# Fitting a minibinder to a ubiquitin-like domain

How can a small protein cover a patch of hydrocarbon while accommodating the charged and polar groups around it? The target here, a ubiquitin-like domain-containing protein from Micrococcales, poses that problem where a strand runs beside a helix. Leucine, isoleucine and valine side chains lie among arginines, aspartates and a histidine, and the strand offers backbone groups for hydrogen bonding.

The target sequence, possibly one domain of the full protein: MPDRHIDISLEFNGQQLDLRVPTAVTLLRLSELIGTVLAQRGIRMPPRWRLRLKDKALALGDYDVIDDFPVGDGDVFQVVSAAD

The starting binder, 93 residues long: SKEIEKAKKELRKLLEEFFKDEGIEVKSIEIVKKAKKASPSKYPVYLARVSLDFKKGAKLYGFPKSDFGKDPKISVYYFPQTGEILIVKDKKQ

Predicted starting complex, target first:
Amino acid sequence: MPDRHIDISLEFNGQQLDLRVPTAVTLLRLSELIGTVLAQRGIRMPPRWRLRLKDKALALGDYDVIDDFPVGDGDVFQVVSAAD
Amino acid sequence: SKEIEKAKKELRKLLEEFFKDEGIEVKSIEIVKKAKKASPSKYPVYLARVSLDFKKGAKLYGFPKSDFGKDPKISVYYFPQTGEILIVKDKKQ
């Protein structure tokens, strides 16, 4: 069976990138995949950053699998600084 | 190289499965380079430019062929160790 993918928008630095991403992955793994894309495109990231869903009362942790949550086509992920 | 040709074959199979219900065929795959990695992983990540053929009436991301120009292409990040694919939804330039 092919892995499920969704079409999302990634917001960062007032810009947007439209992606098709796998969902049988943890949020942490999705962040790693997206980070590779951003790095390849020369986009500088905060030293610590995370993904956050825009306009949804849904907070995923690093080890949550995207497929287990109501995240789908048209959702927007934001790159935010992860201040600790 | 031998590793590049293997990656092309595997990527073609995955992309053909992704697009089969959308009426889109994979025309050609060019592995542009090994992508720079955000992490210290030893495993390669490939950046591919993939040319697509639209069957009559086919749409990609809900957009007709005309929105992608004369030679529709997408950018694909392929992670061969895990079989993961991330597609950048580029439109006509």

All structures and changes in binding described here come from computation, with nothing measured at the bench. Each trial makes a mutation in the reference, meaning the best binder so far, and is judged against it.

## Trial 1: F79I

Is F79I predicted to help or hurt binding? Neither.

Phe79, on the binder's third strand, rests against Leu33 and Thr36 of the target helix. Isoleucine only grazes target Arg29 and Leu33. Packing also disappears between binder Ala38 and target Gly35, and between binder Glu84 and target Arg29. These contacts appear dispensable here, and the starting design remains the reference.

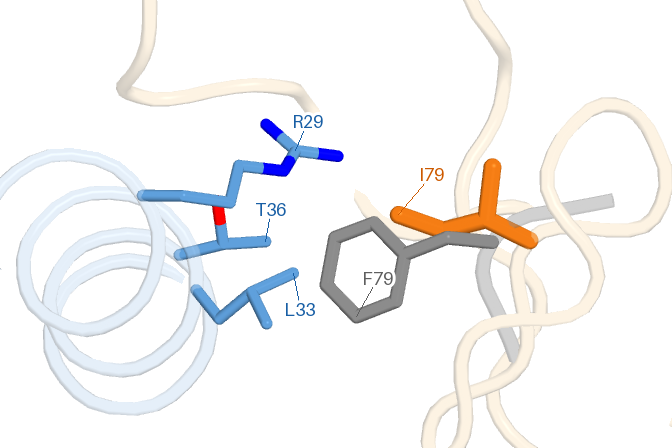
F79I near target Arg29, Leu33 and Thr36, with the old side chain gray, the new one orange and target residues blue. Dashes in these pictures mark polar contacts in a single prediction; the text counts only contacts that most of the models share.

## Trial 2: Y77F

With Y77F in the binder, is the modelled complex more or less stable? About equally stable.

Tyr77, also on the binder's third strand, lies against target Val37 and Gln40. Phenylalanine keeps both contacts and adds target Thr36. The ring seems sufficient for this packing without its hydroxyl. The reference keeps tyrosine.

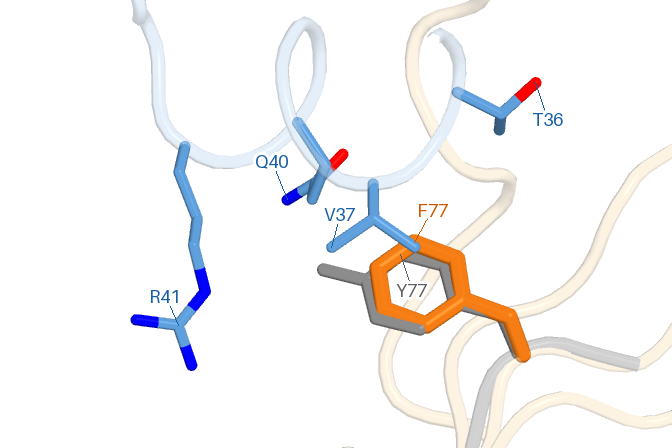
Y77F beside target Thr36, Val37, Gln40 and Arg41.

## Trial 3: L86Q

What is the predicted verdict on L86Q: tighter, looser or the same binding? Far looser.

Leu86, on the binder's fourth strand, nestles among target Leu19, Val21, Leu33, Ile34 and Val37, spanning strand and helix. The glutamine variant cannot be placed reliably on the target, so its contacts are unknown. A likely explanation is that an amide would have to shed water in this hydrophobic hollow without finding replacement hydrogen bonds. Leucine stays.

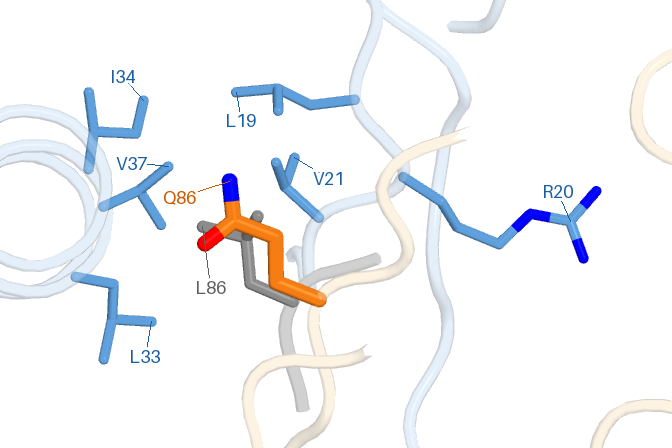
L86Q, with the variant laid onto the earlier design's pose, among target Leu19, Val21, Leu33, Ile34 and Val37.

## Trial 4: I87V

Should we expect I87V to help or hurt? Neither.

Binder Ile87, on the fourth strand, makes a backbone-to-backbone hydrogen bond with target Arg20 and also leans against that residue. Valine preserves both interactions. Both side chains are nonpolar, beta-branched and well suited to strands, which probably makes them interchangeable here. The reference is unchanged.

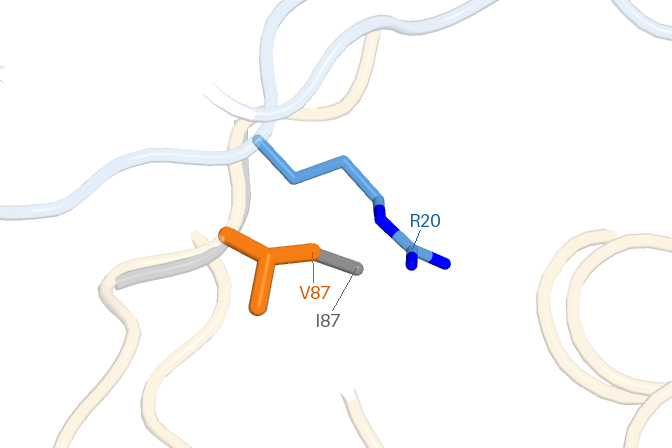
I87V next to target Arg20.

## Trial 5: F18N

If F18N goes into the binder, is the complex predicted to be more or less stable? More stable.

Phe18, in the binder's first helix, sits against target His5. Asparagine instead hydrogen-bonds to both His5 and Arg20 of the target, suggesting that this polar surface suits an amide better than a hydrophobic ring.

Other shifts may contribute. Binder Ile85 now presses against target His5, and binder Lys33 hydrogen-bonds to target Gln40. Less favorably, binder Glu22 approaches the similarly charged target Asp7, and binder Ala38 loses contact with target Gly35. F18N is carried forward in the new reference.

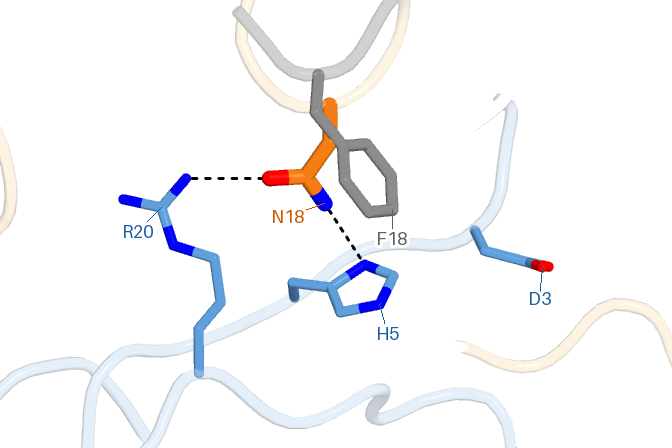
F18N with target Asp3, His5 and Arg20.

## Trial 6: L86W

Give a verdict on L86W: is computed binding tighter, looser or the same? Far looser.

Binder Leu86 occupies the hydrophobic hollow between the target's strand and helix. With tryptophan, no dependable binding arrangement emerges. Its double ring is probably too bulky, so this result and L86Q together suggest that the site demands both nonpolar character and the proper size. Leucine is retained.

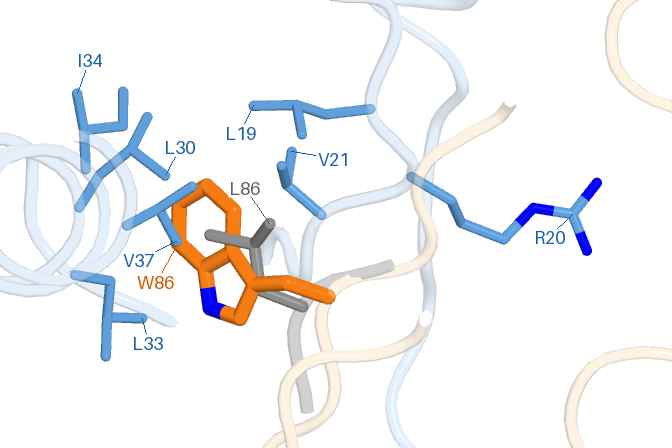
L86W among target Leu19, Val21, Leu30, Leu33, Ile34 and Val37.

## Trial 7: D90E

Does D90E help or hurt predicted binding? Neither.

Asp90, in the loop after the binder's fourth strand, forms a salt bridge with target Arg41. Glutamate forms it too. The pairing seems to tolerate an extra methylene, perhaps because arginine is long and flexible. Aspartate stays in the reference.

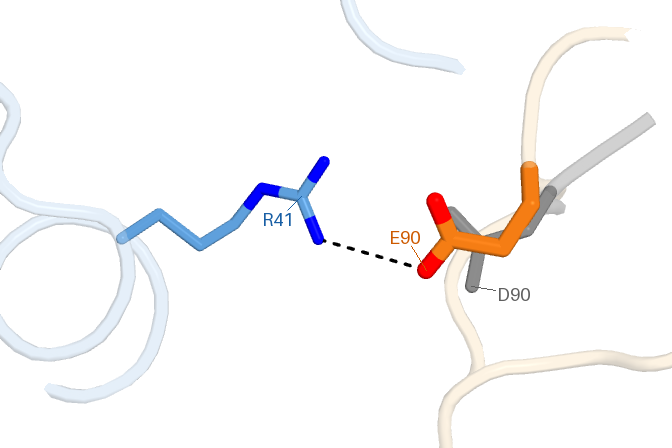
D90E beside target Arg41.

## Trial 8: F19L

Would F19L make the modelled complex more or less stable? About equally stable.

Phe19, in the binder's first helix, only brushes target Arg20, and leucine does the same. Exchanging hydrophobic side chains at so marginal a contact apparently matters little. The mutation is not kept.

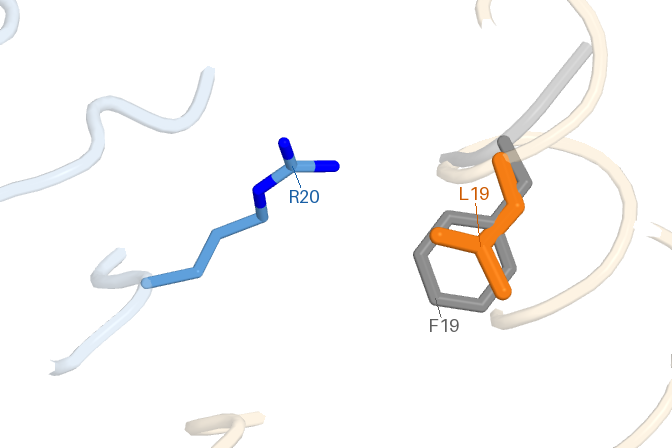
F19L near target Arg20.

## Trial 9: S39N

For S39N, is the prediction tighter, looser or the same binding? About the same.

Neither serine nor asparagine at this binder loop position holds a consistent contact with the target. Elsewhere, target Arg41 gains a hydrogen bond from binder Tyr77 and packing from binder Val88, while binder Lys33 loses its hydrogen bond to target Gln40. These shifts may cancel or may simply be minor. The reference stands.

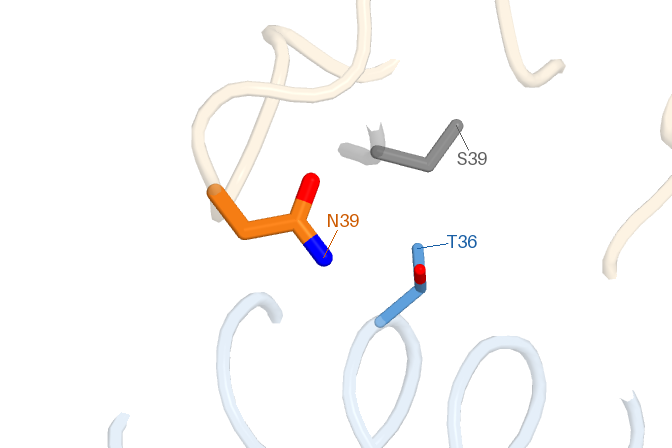
S39N near target Thr36, with the old binder laid onto the new pose.

## Trial 10: I85H

Is I85H expected to help or hurt? Neither.

Ile85, on the binder's fourth strand, touches target His5 and makes a backbone hydrogen bond to it. Histidine retains both interactions and adds a hydrogen bond to the same residue, but binder Asn18 loses its own. Target His5 appears merely to trade partners. Isoleucine is retained.

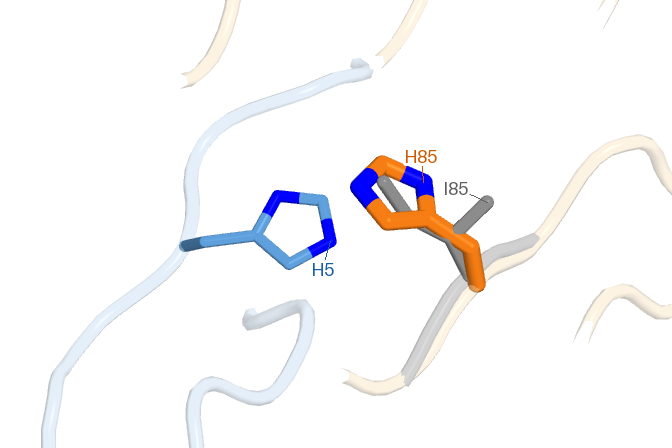
I85H alongside target His5.

## Trial 11: I87D

With I87D, is the computed complex more or less stable? Less stable.

Aspartate keeps the backbone hydrogen bond and packing that binder Ile87 has with target Arg20. Binder Ile85 loses its packing against target His5, but other changes look harmless or helpful. Binder Val45 meets target Gln40, binder Tyr77 meets target Arg41, and target Asp7 gains a backbone hydrogen bond with binder Tyr61 while parting from binder Glu22.

The contacts therefore do not readily explain the loss. Since valine is tolerated, one inference is that aspartate, a poor strand former, supports the fourth strand less well than a nonpolar, beta-branched residue. Isoleucine stays.

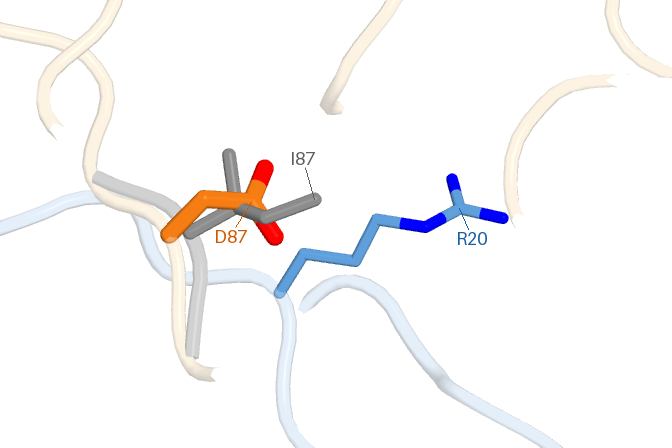
I87D next to target Arg20.

## Trial 12: N18D

Give a verdict on N18D: tighter, looser or the same predicted binding? Looser.

Binder Asn18 hydrogen-bonds to target His5 and Arg20. Aspartate keeps the bond to histidine and forms a salt bridge with the arginine. Binder Pro40 also reaches target Gly35, and binder Glu22 no longer sits close to target Asp7.

Nothing in these contacts accounts for the decline. Possibly a full charge costs more to strip of water than the salt bridge repays, leaving the neutral amide preferable to both aspartate and phenylalanine. The reference keeps asparagine.

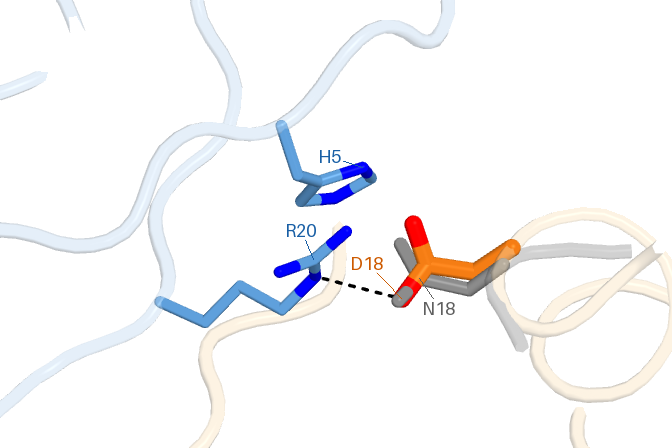
N18D with target His5 and Arg20.

## Trial 13: P40R

Does P40R help or hurt in the prediction? Neither.

Binder Pro40 lies in a loop with no lasting hold on the target, and arginine finds none either. At target Gln40, binder Lys33 exchanges its hydrogen bond for packing while binder Tyr77 gains a hydrogen bond, apparently an even trade. Proline remains.

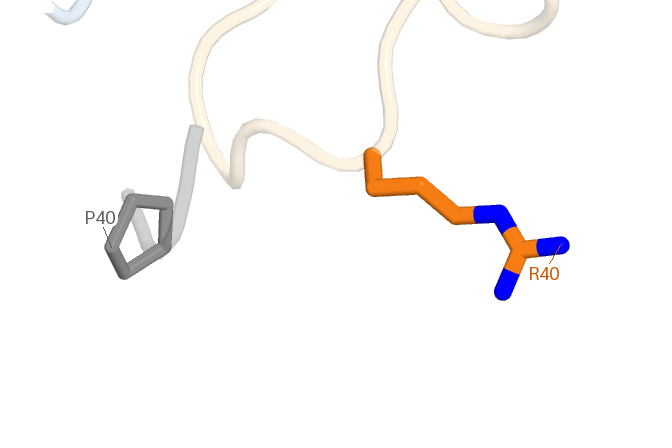
P40R, with the old binder laid onto the new pose and no target residue near enough to draw.

## Trial 14: K37S

If K37S goes into the binder, should we expect a more or less stable complex? More stable.

Lys37, in the same binder loop, has no persistent target contact, and serine only skims target Thr36. The clearer gains lie elsewhere: binder Pro40 settles against target Glu32, and binder Leu47 against target Gln40. The benefit is probably indirect, as removing a long, charged side chain may let this region fit the target helix better. K37S joins F18N in the reference.

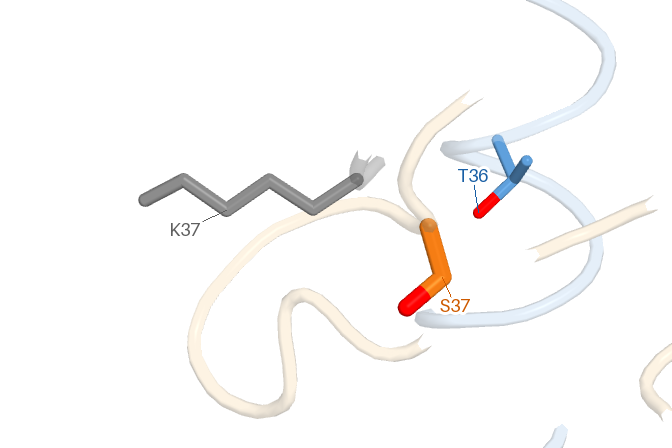
K37S near target Thr36.

## Trial 15: E17K

Is modelled binding with E17K tighter, looser or the same? About the same.

Glu17, in the binder's first helix, rests on target Pro2. Lysine instead lies against target Asp3 and forms a salt bridge with it. Salt bridges at an interface's rim compete with water and often add little, which may apply here. The charge reversal is not kept.

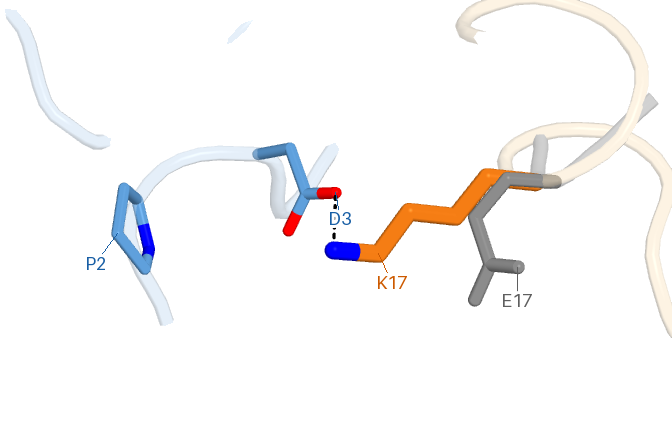
E17K beside target Pro2 and Asp3.

## Trial 16: Y61G

Is Y61G predicted to help or hurt? It helps.

In the reference, binder loop residue Tyr61 presses against target Asp7. Glycine makes only glancing contact with target Asp7 and Arg20, but other residues engage. Binder Phe63 meets target Asp18, and binder Lys89 gains a salt bridge with target Asp7 and packing against target Leu19.

Removing the ring plausibly clears room for these interactions, and glycine's backbone freedom may also help the loop adjust. Y61G is carried forward with F18N and K37S.

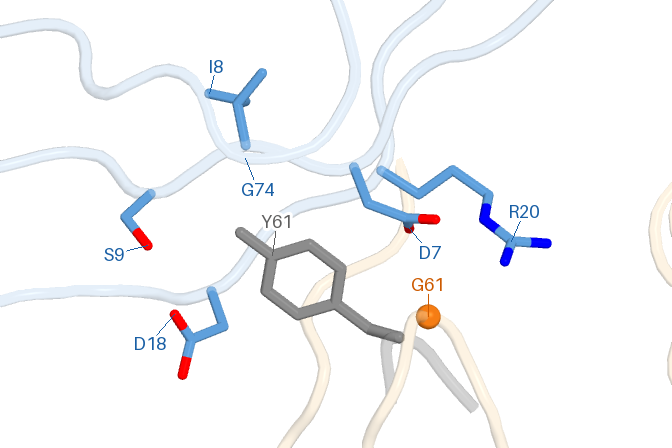
Y61G near target Asp7, Ser9, Asp18 and Arg20.

## Trial 17: L47P

Would L47P leave the predicted complex more or less stable? About equally stable.

Leu47, on the binder's second strand, contacts target Gln40, as does proline. Binder Ser37 settles onto target Thr36, while binder Glu84 loses packing against target Arg29. Target Arg41 loses its hydrogen bond with binder Ser75 and its contact with binder Val88.

These losses carry no evident penalty, though proline often disrupts strands and the result does not establish that folding is unharmed. Leucine stays.

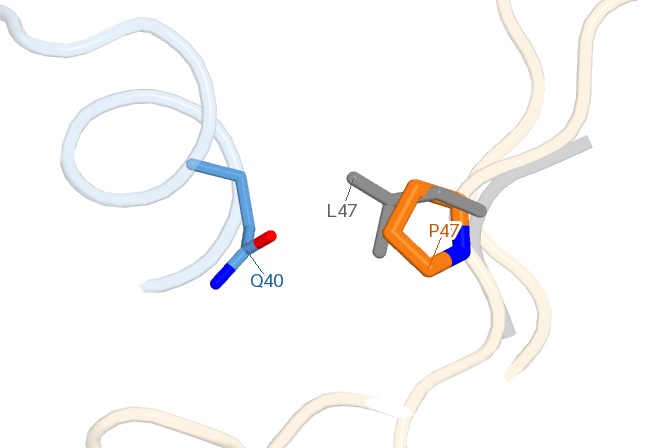
L47P beside target Gln40.

## Trial 18: L47H

What is the computed verdict on L47H: tighter, looser or the same binding? About the same.

Histidine gives up the steady contact that binder Leu47 makes with target Gln40. Binder Ser75 and Val88 again lose their interactions with target Arg41. Together with the proline result, this suggests that the position contributes little to binding. The reference is unchanged.

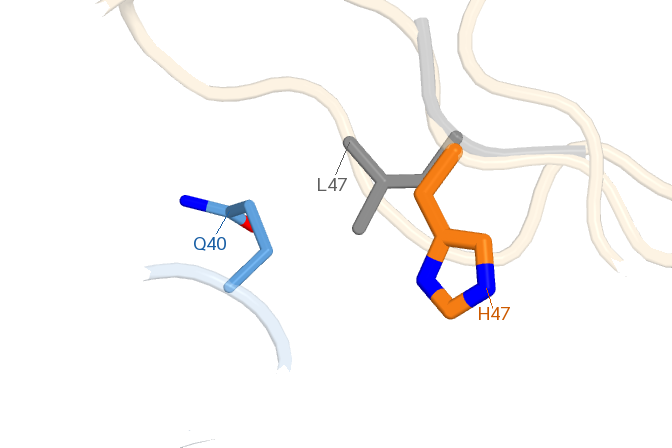
L47H near target Gln40.

## Trial 19: S37T

Should S37T be expected to help or hurt? Neither.

Threonine, like binder Ser37, makes only light contact with target Thr36. Both are short, neutral and polar, and the loop seems to accommodate the added methyl group without profiting from it. Serine is retained.

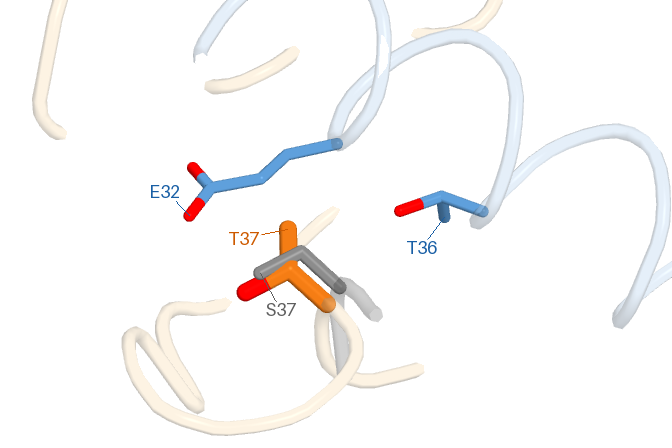
S37T with target Glu32 and Thr36.

## What this target wants from a binder

The best design in the series carries F18N/K37S/Y61G. Its predicted binding is far better than that of the start, and its interface is modelled with confidence.

Its sequence: SKEIEKAKKELRKLLEENFKDEGIEVKSIEIVKKAKSASPSKYPVYLARVSLDFKKGAKLGGFPKSDFGKDPKISVYYFPQTGEILIVKDKKQ

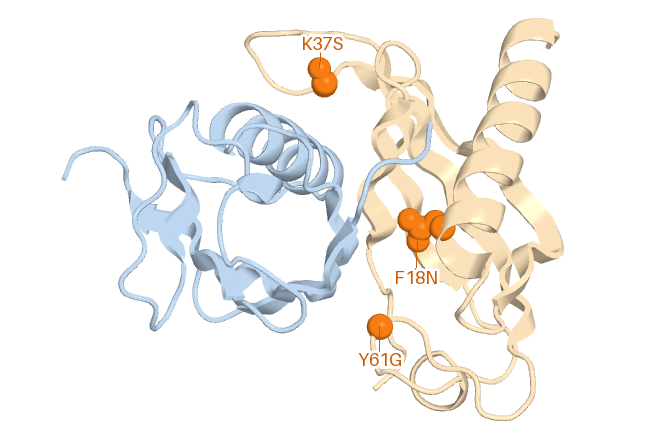
The whole final complex, with the target pale blue, the binder pale orange and side chains that differ from the start as orange spheres.

The predictions favor an interface built around the binder's fourth strand and the loop after it. Binder Ile85, Ile87 and Lys89 make backbone hydrogen bonds to target His5, Arg20 and Asp18, respectively. Binder Leu86, the most sensitive position tested, fits among target Val21, Leu33, Ile34 and Val37. It appears to need a medium-sized hydrophobic side chain, since polar glutamine and bulky tryptophan both fare far worse. Binder position 87 accepts isoleucine or valine.

Around that core, the predictions favor a neutral amide at binder position 18 for target His5 and Arg20, a small polar residue at 37 beside the target helix, and glycine at 61, which seems to let binder Lys89 reach target Asp7. Binder Tyr77 and Phe79 cover the target helix but tolerate the substitutions tried. The choices to avoid are a polar or oversized residue at binder position 86, a return to the large side chains at 18, 37 and 61, and aspartate at 18 or 87, however inviting the nearby target Arg20 looks.